Mutations in a minibinder against a Campylobacter DUF7768 protein

The target is a DUF7768 domain-containing protein from Campylobacter.

Target sequence: MKETMRLVYVASPYWFANETDVLSDAVQQARSQRSYAKPDKQAKRKEKSLKETMRLVYVASPYAAFKSGKVNADFMACMVARDECRKVKEAGYIPLSPVLAFSGVFSEEQRDEVLKAGLEMLSHCSYVYFSKHPASEFSKGMDIEREYARELGISELEI

Starting minibinder: MNEEYRRALDELERIAEEYGDREFLAHVKLARRVADRLSDEDKEQMLAFLRDVAAEVIEEAEQ

Here is the predicted structure of the unmutated complex.
Amino acid sequence: MKETMRLVYVASPYWFANETDVLSDAVQQARSQRSYAKPDKQAKRKEKSLKETMRLVYVASPYAAFKSGKVNADFMACMVARDECRKVKEAGYIPLSPVLAFSGVFSEEQRDEVLKAGLEMLSHCSYVYFSKHPASEFSKGMDIEREYARELGISELEI
Amino acid sequence: MNEEYRRALDELERIAEEYGDREFLAHVKLARRVADRLSDEDKEQMLAFLRDVAAEVIEEAEQ
């Protein structure tokens, strides 16, 4: 059984109908980065090269380690994750946050499933970025992510 | 709304500094940093969150 094909891109309506010029330019930029190599050879080497050149960065940030439990921590966790993703984007990378991806998707009783899904997501990234937010010091989830990234040889992004 | 939001954050930051709470201060600074990206609804939700944390910080210090 092949375990590596569990990551799915979910398409959704983000662009307005009148933004066709923006979409055409984005497609042309993606096309211009392709090599002249033949597709069959390029496909095999491209999988490894895409991981190294796609600049996909797993953004690790605190979720359950916030101080107060009286207020919905999901809101603030998403705000922290969004801010960290913005820093990664500004550094020229493509951020991928499990906090933002899973907010409202899993129940509290599914925390082990959330962590497992996040580690699967991490395994497909070229880099990992760890939030410097003070709550990160107490995040057991981030400790697990750090150890797994080290195990896989995924480089930590310094920005 | 921006002026009211900014004034509220100034007061919350003062509370965070007075009580020496590193996490709460980080929350207030984040709220200020992302202010121009927040809708009025998100600003209200942010202030509600921060005020609840401030109340917790003050209550813990008075025990």

All structures and binding outcomes described here are computational predictions, not measurements.

The first variant combines R22S and D42N, and is predicted to bind much worse than the incumbent, the best design so far and at this point the starting sequence. In the binder's second helix, Arg22 forms a salt bridge with target Glu137, while Asp42 in the third helix only grazes target Phe75 and Met79. Serine lacks arginine's reach and charge, but the variant has no reliable modelled pose, and either mutation could be responsible.

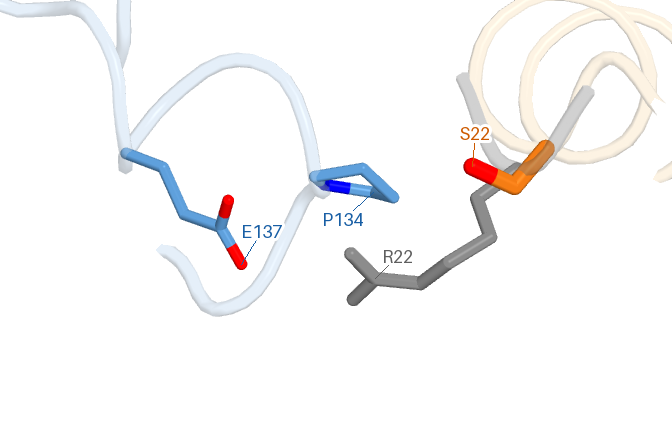
R22S near target Pro134 and Glu137, with the old side chain in gray, the new one in orange and target residues in blue. In every panel, a dashed line is a polar contact in that particular model; the text follows the consensus of the predictions, so the two can differ.

V34Y alone is predicted to weaken binding greatly. Binder Val34, in the second helix, rests against target Asp83, and with tyrosine there the complex cannot be modelled with confidence. A large aromatic ring may not fit where the compact valine sits.

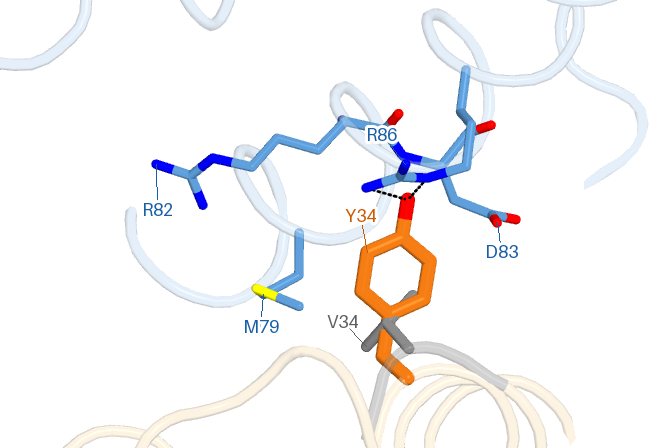
V34Y with target Met79, Arg82, Asp83 and Arg86.

For V53S, in the third helix, the predicted effect is positive. Valine brushes target Ser68, and serine instead brushes target Lys70. Elsewhere, binder Asp42 settles against target Phe75, Gln45 gains a backbone hydrogen bond with target Asn72, and Phe49 reaches target Lys70. Meanwhile, binder Asp21 and Glu23 lose their hold on target Phe66 and Lys67. A small polar residue may let the helix sit better along the target loop at Lys70 to Asn72. This variant becomes the incumbent.

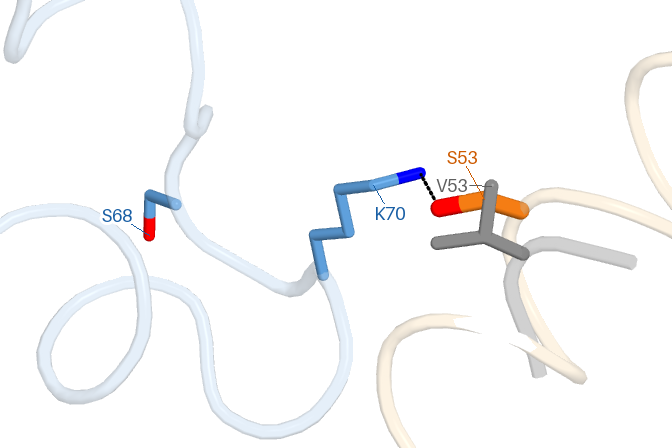
V53S beside target Ser68 and Lys70.

With L38Q and D42I, the binder is predicted to bind much worse. Its Leu38, in the loop between the second and third helices, lies against target Met79, and its Asp42 against target Phe75. No dependable pose emerges. Placing a polar amide beside methionine could be costly, although the isoleucine may also contribute.

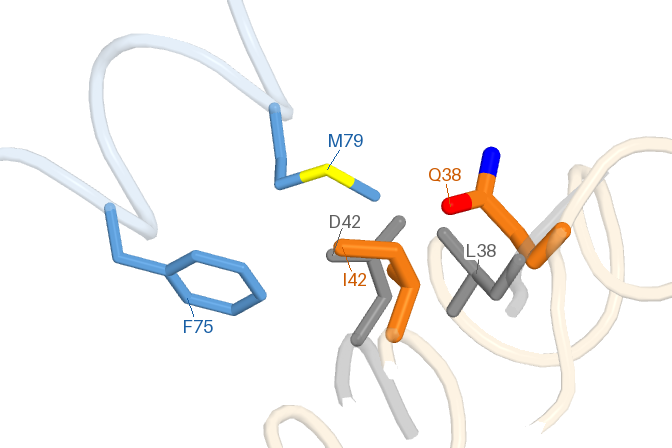
D42I and L38Q near target Phe75 and Met79.

The pair E23V and D52Q is predicted to bind better. In the binder's second helix, Glu23 contacts target Ala135, whereas valine covers Pro134 as well, a nonpolar surface suited to a small hydrophobic side chain. In the third helix, Asp52 rests on target Val71, and the longer, neutral glutamine adds packing on Lys70 and a hydrogen bond to the Val71 backbone. Binder Gln45 also now packs against target Asn72. Either mutation could account for the gain, and both are carried forward.

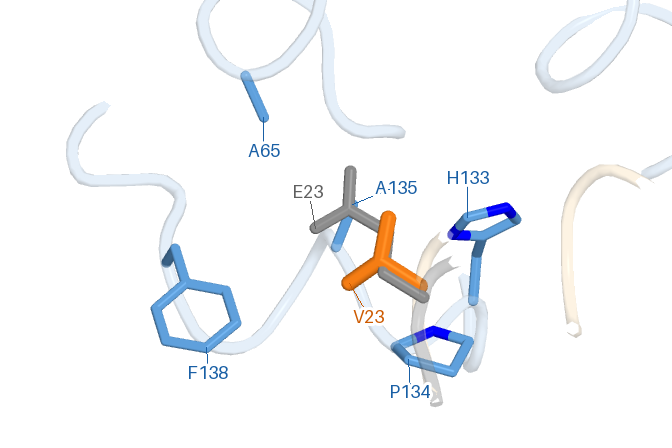
E23V among target Ala65, His133, Pro134, Ala135 and Phe138.

F49W has a strongly negative predicted effect. Phe49, in the binder's third helix, nestles among target Lys70, Asn72, Ala73 and Met76. Tryptophan donates a hydrogen bond to the Asn72 backbone but gives up Lys70 and Ala73. Binder Arg22, Leu30 and Asp42 also separate from target Pro134, Met76 and Phe75, respectively. The larger ring probably fits poorly and shifts the binder, at a cost the hydrogen bond does not repay.

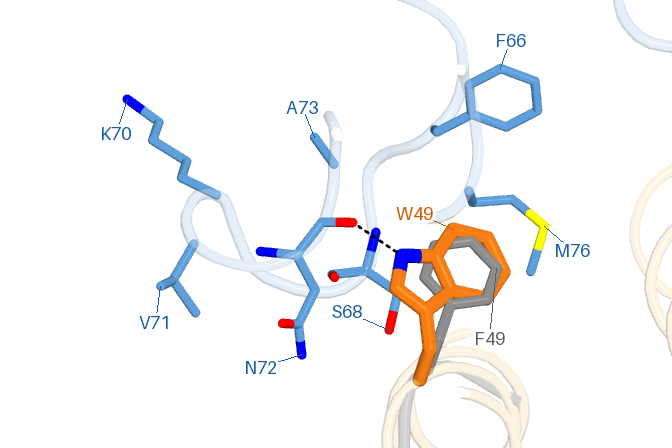
F49W with target Phe66, Ser68, Lys70, Val71, Asn72, Ala73 and Met76.

A variant carrying M46N and S53Y, both in the third helix, is also predicted to bind far worse. Binder Met46 spans target Phe75, Met76 and Met79, of which the shorter, polar asparagine reaches only Phe75. Tyrosine merely grazes target Lys67. Binder Gln45 loses target Asn72, and Leu30 loses target Met76. New links from binder Glu56 to target Ser68 and from Glu60 to target Lys67 do not compensate. Lost hydrophobic packing is a plausible cause, though the tyrosine's share is unknown.

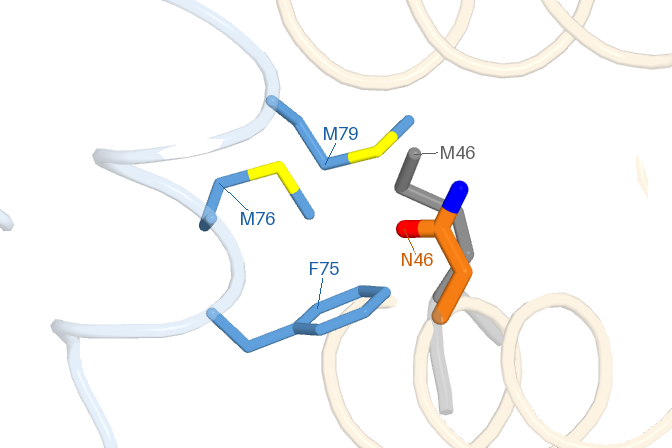
M46N facing target Phe75, Met76 and Met79.

When M46N is paired with F49L, the predicted effect is again strongly negative, and the binder has no credible placement. Both original residues contact target Met76, so the variant probably thins the hydrophobic center of the interface from two sides. The separate effect of leucine cannot be judged.

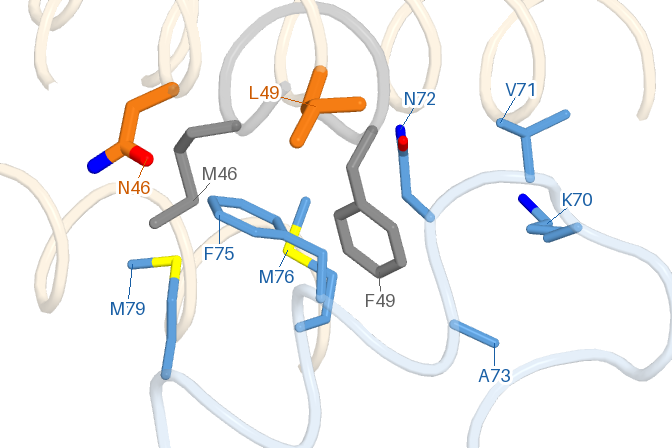
F49L and M46N with target Lys70, Val71, Asn72, Ala73, Phe75, Met76 and Met79.

A26T with L30Y, in the second helix, is predicted to bind much worse. Binder Ala26 sits against target His133 and Pro134, and Leu30 lies among target Met76, Met79, Val80 and Asp83. Both replacements add bulk and a hydroxyl at closely packed sites. Crowding is a reasonable inference, but no trustworthy pose is available to show it.

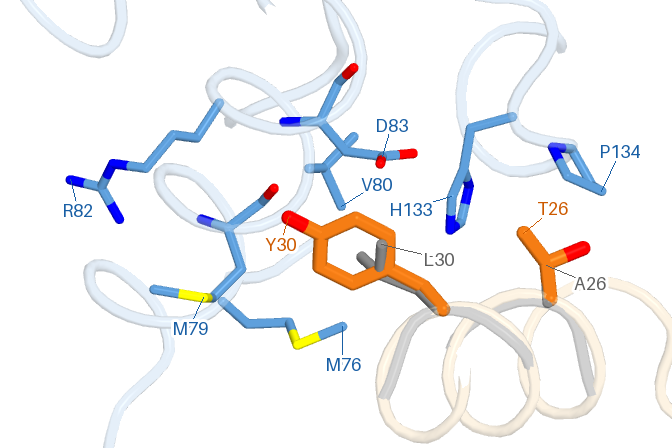
L30Y and A26T laid onto the earlier design's pose, with target Met76, Met79, Val80, Arg82, Asp83, His133 and Pro134.

Introducing Q45M and A48F into the third helix gives a large negative predicted effect. Methionine keeps the contact of binder Gln45 with target Phe75, but loses the packing and backbone hydrogen bond with Asn72. Binder Ala48 lightly touches target Val71 and Asn72, whereas phenylalanine finds no stable partner. Binder Leu30, Asp42 and Phe49 each lose some packing too. The added hydrophobic bulk appears to unseat the helix from the target loop.

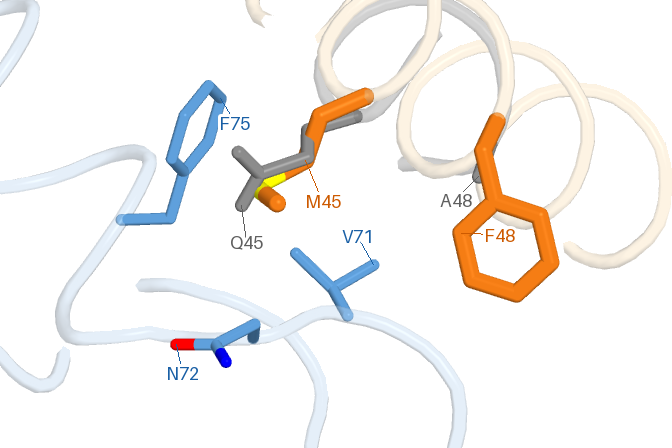
Q45M and A48F near target Val71, Asn72 and Phe75.

The variant with L30W and Q52R is predicted to bind far worse, and its pose is uncertain. Tryptophan may overfill the site of binder Leu30 among target Met76, Met79 and Val80, as tyrosine may have done. Arginine, replacing the glutamine that bonds to the target's Val71 backbone, would also bring positive charge near target Lys70. The two possible costs cannot be separated.

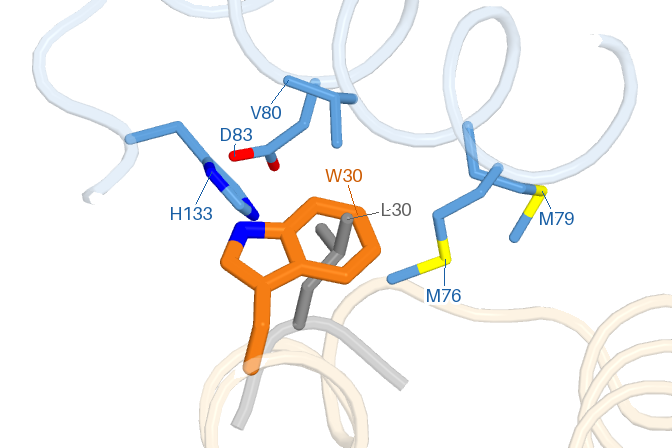
L30W with target Met76, Met79, Val80, Asp83 and His133.

R22K and H27D, both in the second helix, together have a positive predicted effect. Lysine keeps the packing of binder Arg22 on target Pro134 without the salt bridge to Glu137, so that bridge seems dispensable. Aspartate retains the hydrogen bond of binder His27 to target His133 and the contact with Met76, but no longer packs on Phe66 or His133. Binder Phe49 now reaches target Phe66. A carboxylate is a good acceptor for histidine, and its smaller size may leave room for Phe49, though neither mutation is tested alone. Both enter the incumbent.

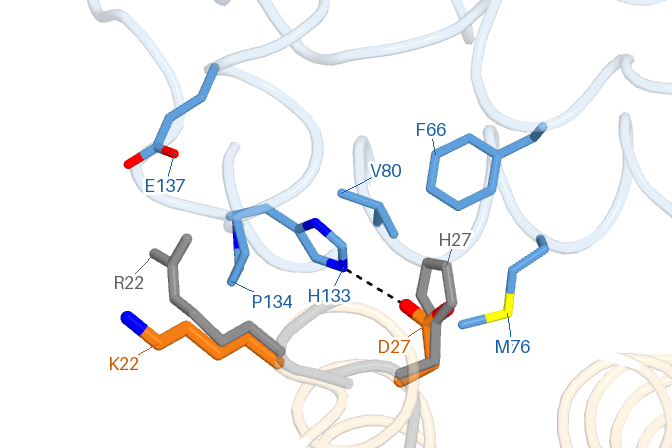
H27D and R22K with target Phe66, Met76, Val80, His133, Pro134 and Glu137.

Combining D27G with Q45H yields a variant predicted to bind much worse, with no well-defined complex. Glycine removes the side chain that bonds to target His133 and tends to destabilize helices. Histidine may also fail to reproduce the fit of binder Gln45 against target Asn72 and Phe75.

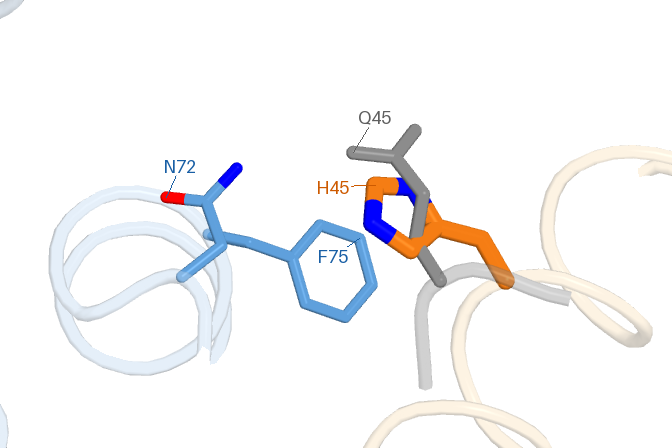
Q45H beside target Asn72 and Phe75.

V34I with D42E is predicted to bind about as well as the incumbent, which is retained. Binder Val34 by now only skims target Arg86, while isoleucine packs on target Met79. In exchange, binder Leu38 loses Met79, and Leu30 loses target Met76. Glutamate preserves both the charge of binder Asp42 and its contact with target Phe75.

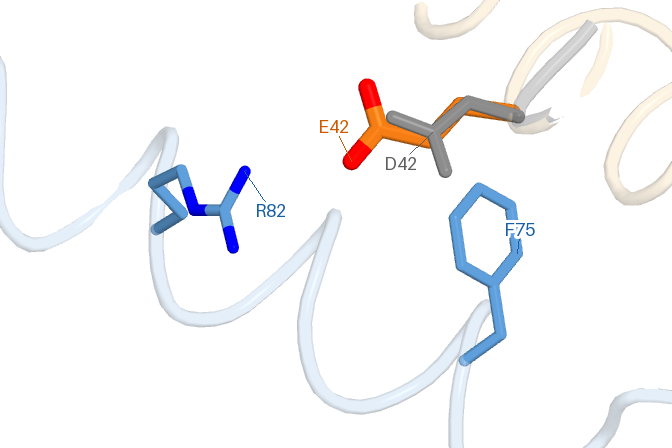
D42E near target Phe75 and Arg82.

For V34I with E59A, the predicted effect is neutral. The isoleucine brings the same exchange of contacts. Position 59, in the binder's third helix, has no lasting contact with the target as either glutamate or alanine, consistent with a minor role. The incumbent stands.

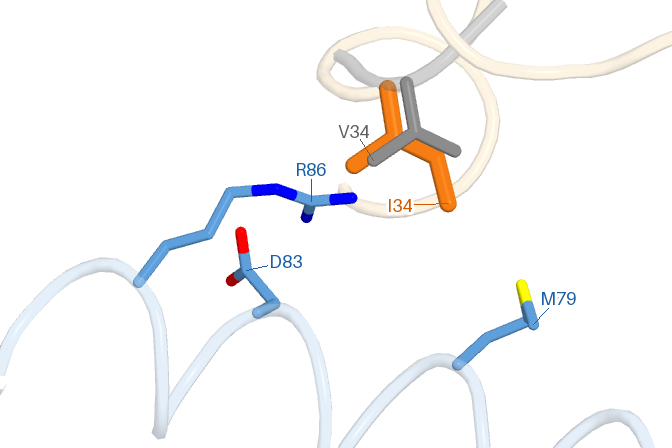
V34I with target Met79, Asp83 and Arg86.

V34I by itself leaves predicted binding essentially unchanged and is not adopted. Isoleucine again gains target Met79 as binder Leu38 and Leu30 lose their respective contacts with target Met79 and Met76, so the packing seems to be redistributed without net benefit. This also suggests that D42E and E59A have little effect of their own.

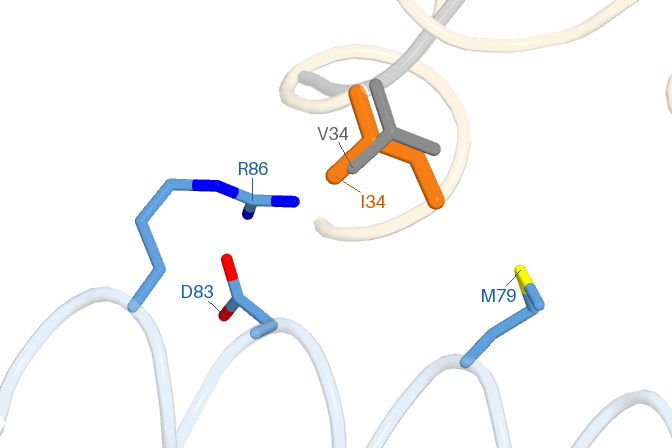
V34I on its own, shown with target Met79, Asp83 and Arg86.

K22Q with F49R is predicted to bind far worse. Glutamine only brushes target Pro134, on which binder Lys22 packs. Arginine gains a hydrogen bond to the target's Val71 backbone, but loses the contacts of binder Phe49 with target Phe66 and Ala73 and puts a positive charge close to Lys70. The hydrogen bonds from binder Gln45 to target Asn72 and from Ser53 to target Lys70 also disappear. Repulsion and lost aromatic packing are likely causes, although K22Q may contribute.

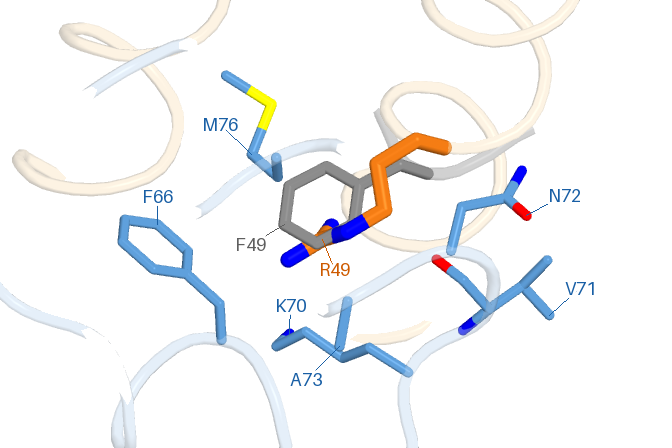
F49R among target Phe66, Lys70, Val71, Asn72, Ala73 and Met76.

The best design overall carries R22K, E23V, H27D, D52Q and V53S. It has a confidently modelled interface and is predicted to bind far better than the starting design.

Final minibinder: MNEEYRRALDELERIAEEYGDKVFLADVKLARRVADRLSDEDKEQMLAFLRQSAAEVIEEAEQ

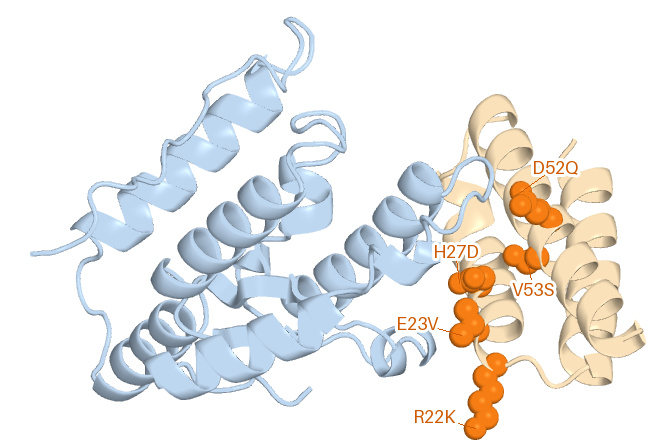
The final complex, with the target in pale blue, the binder in pale orange and side chains that differ from the start as orange spheres.

The predictions favor a binder that covers the target's hydrophobic surface at Phe66, Phe75, Met76, Met79 and Val80 with closely fitting nonpolar side chains: Leu30, Leu38, Met46 and Phe49. The evidence is most direct for Phe49, where tryptophan alone is strongly disfavored, while the others are changed only in pairs. Binder position 34 accepts valine or isoleucine, and position 42 aspartate or glutamate.

Along the target loop from Lys70 to Asn72, the favored binder residues are mostly neutral and polar, with Gln45, Gln52 and Ser53 making hydrogen bonds and Glu56 pairing with Lys70. Near target His133 to Ala135, the predictions favor the compact Ala26 and Val23, a long side chain such as Lys22 across Pro134, and a hydrogen-bond acceptor such as Asp27. Binder Arg33 forms a salt bridge with target Asp83, though its importance is untested.

The predictions argue against large aromatic residues at binder positions 30 and 34, polar replacements in the hydrophobic center, and arginine near target Lys70, although much of this rests on paired mutations. Here, a new hydrogen bond or salt bridge does not appear to make up for disrupted central packing.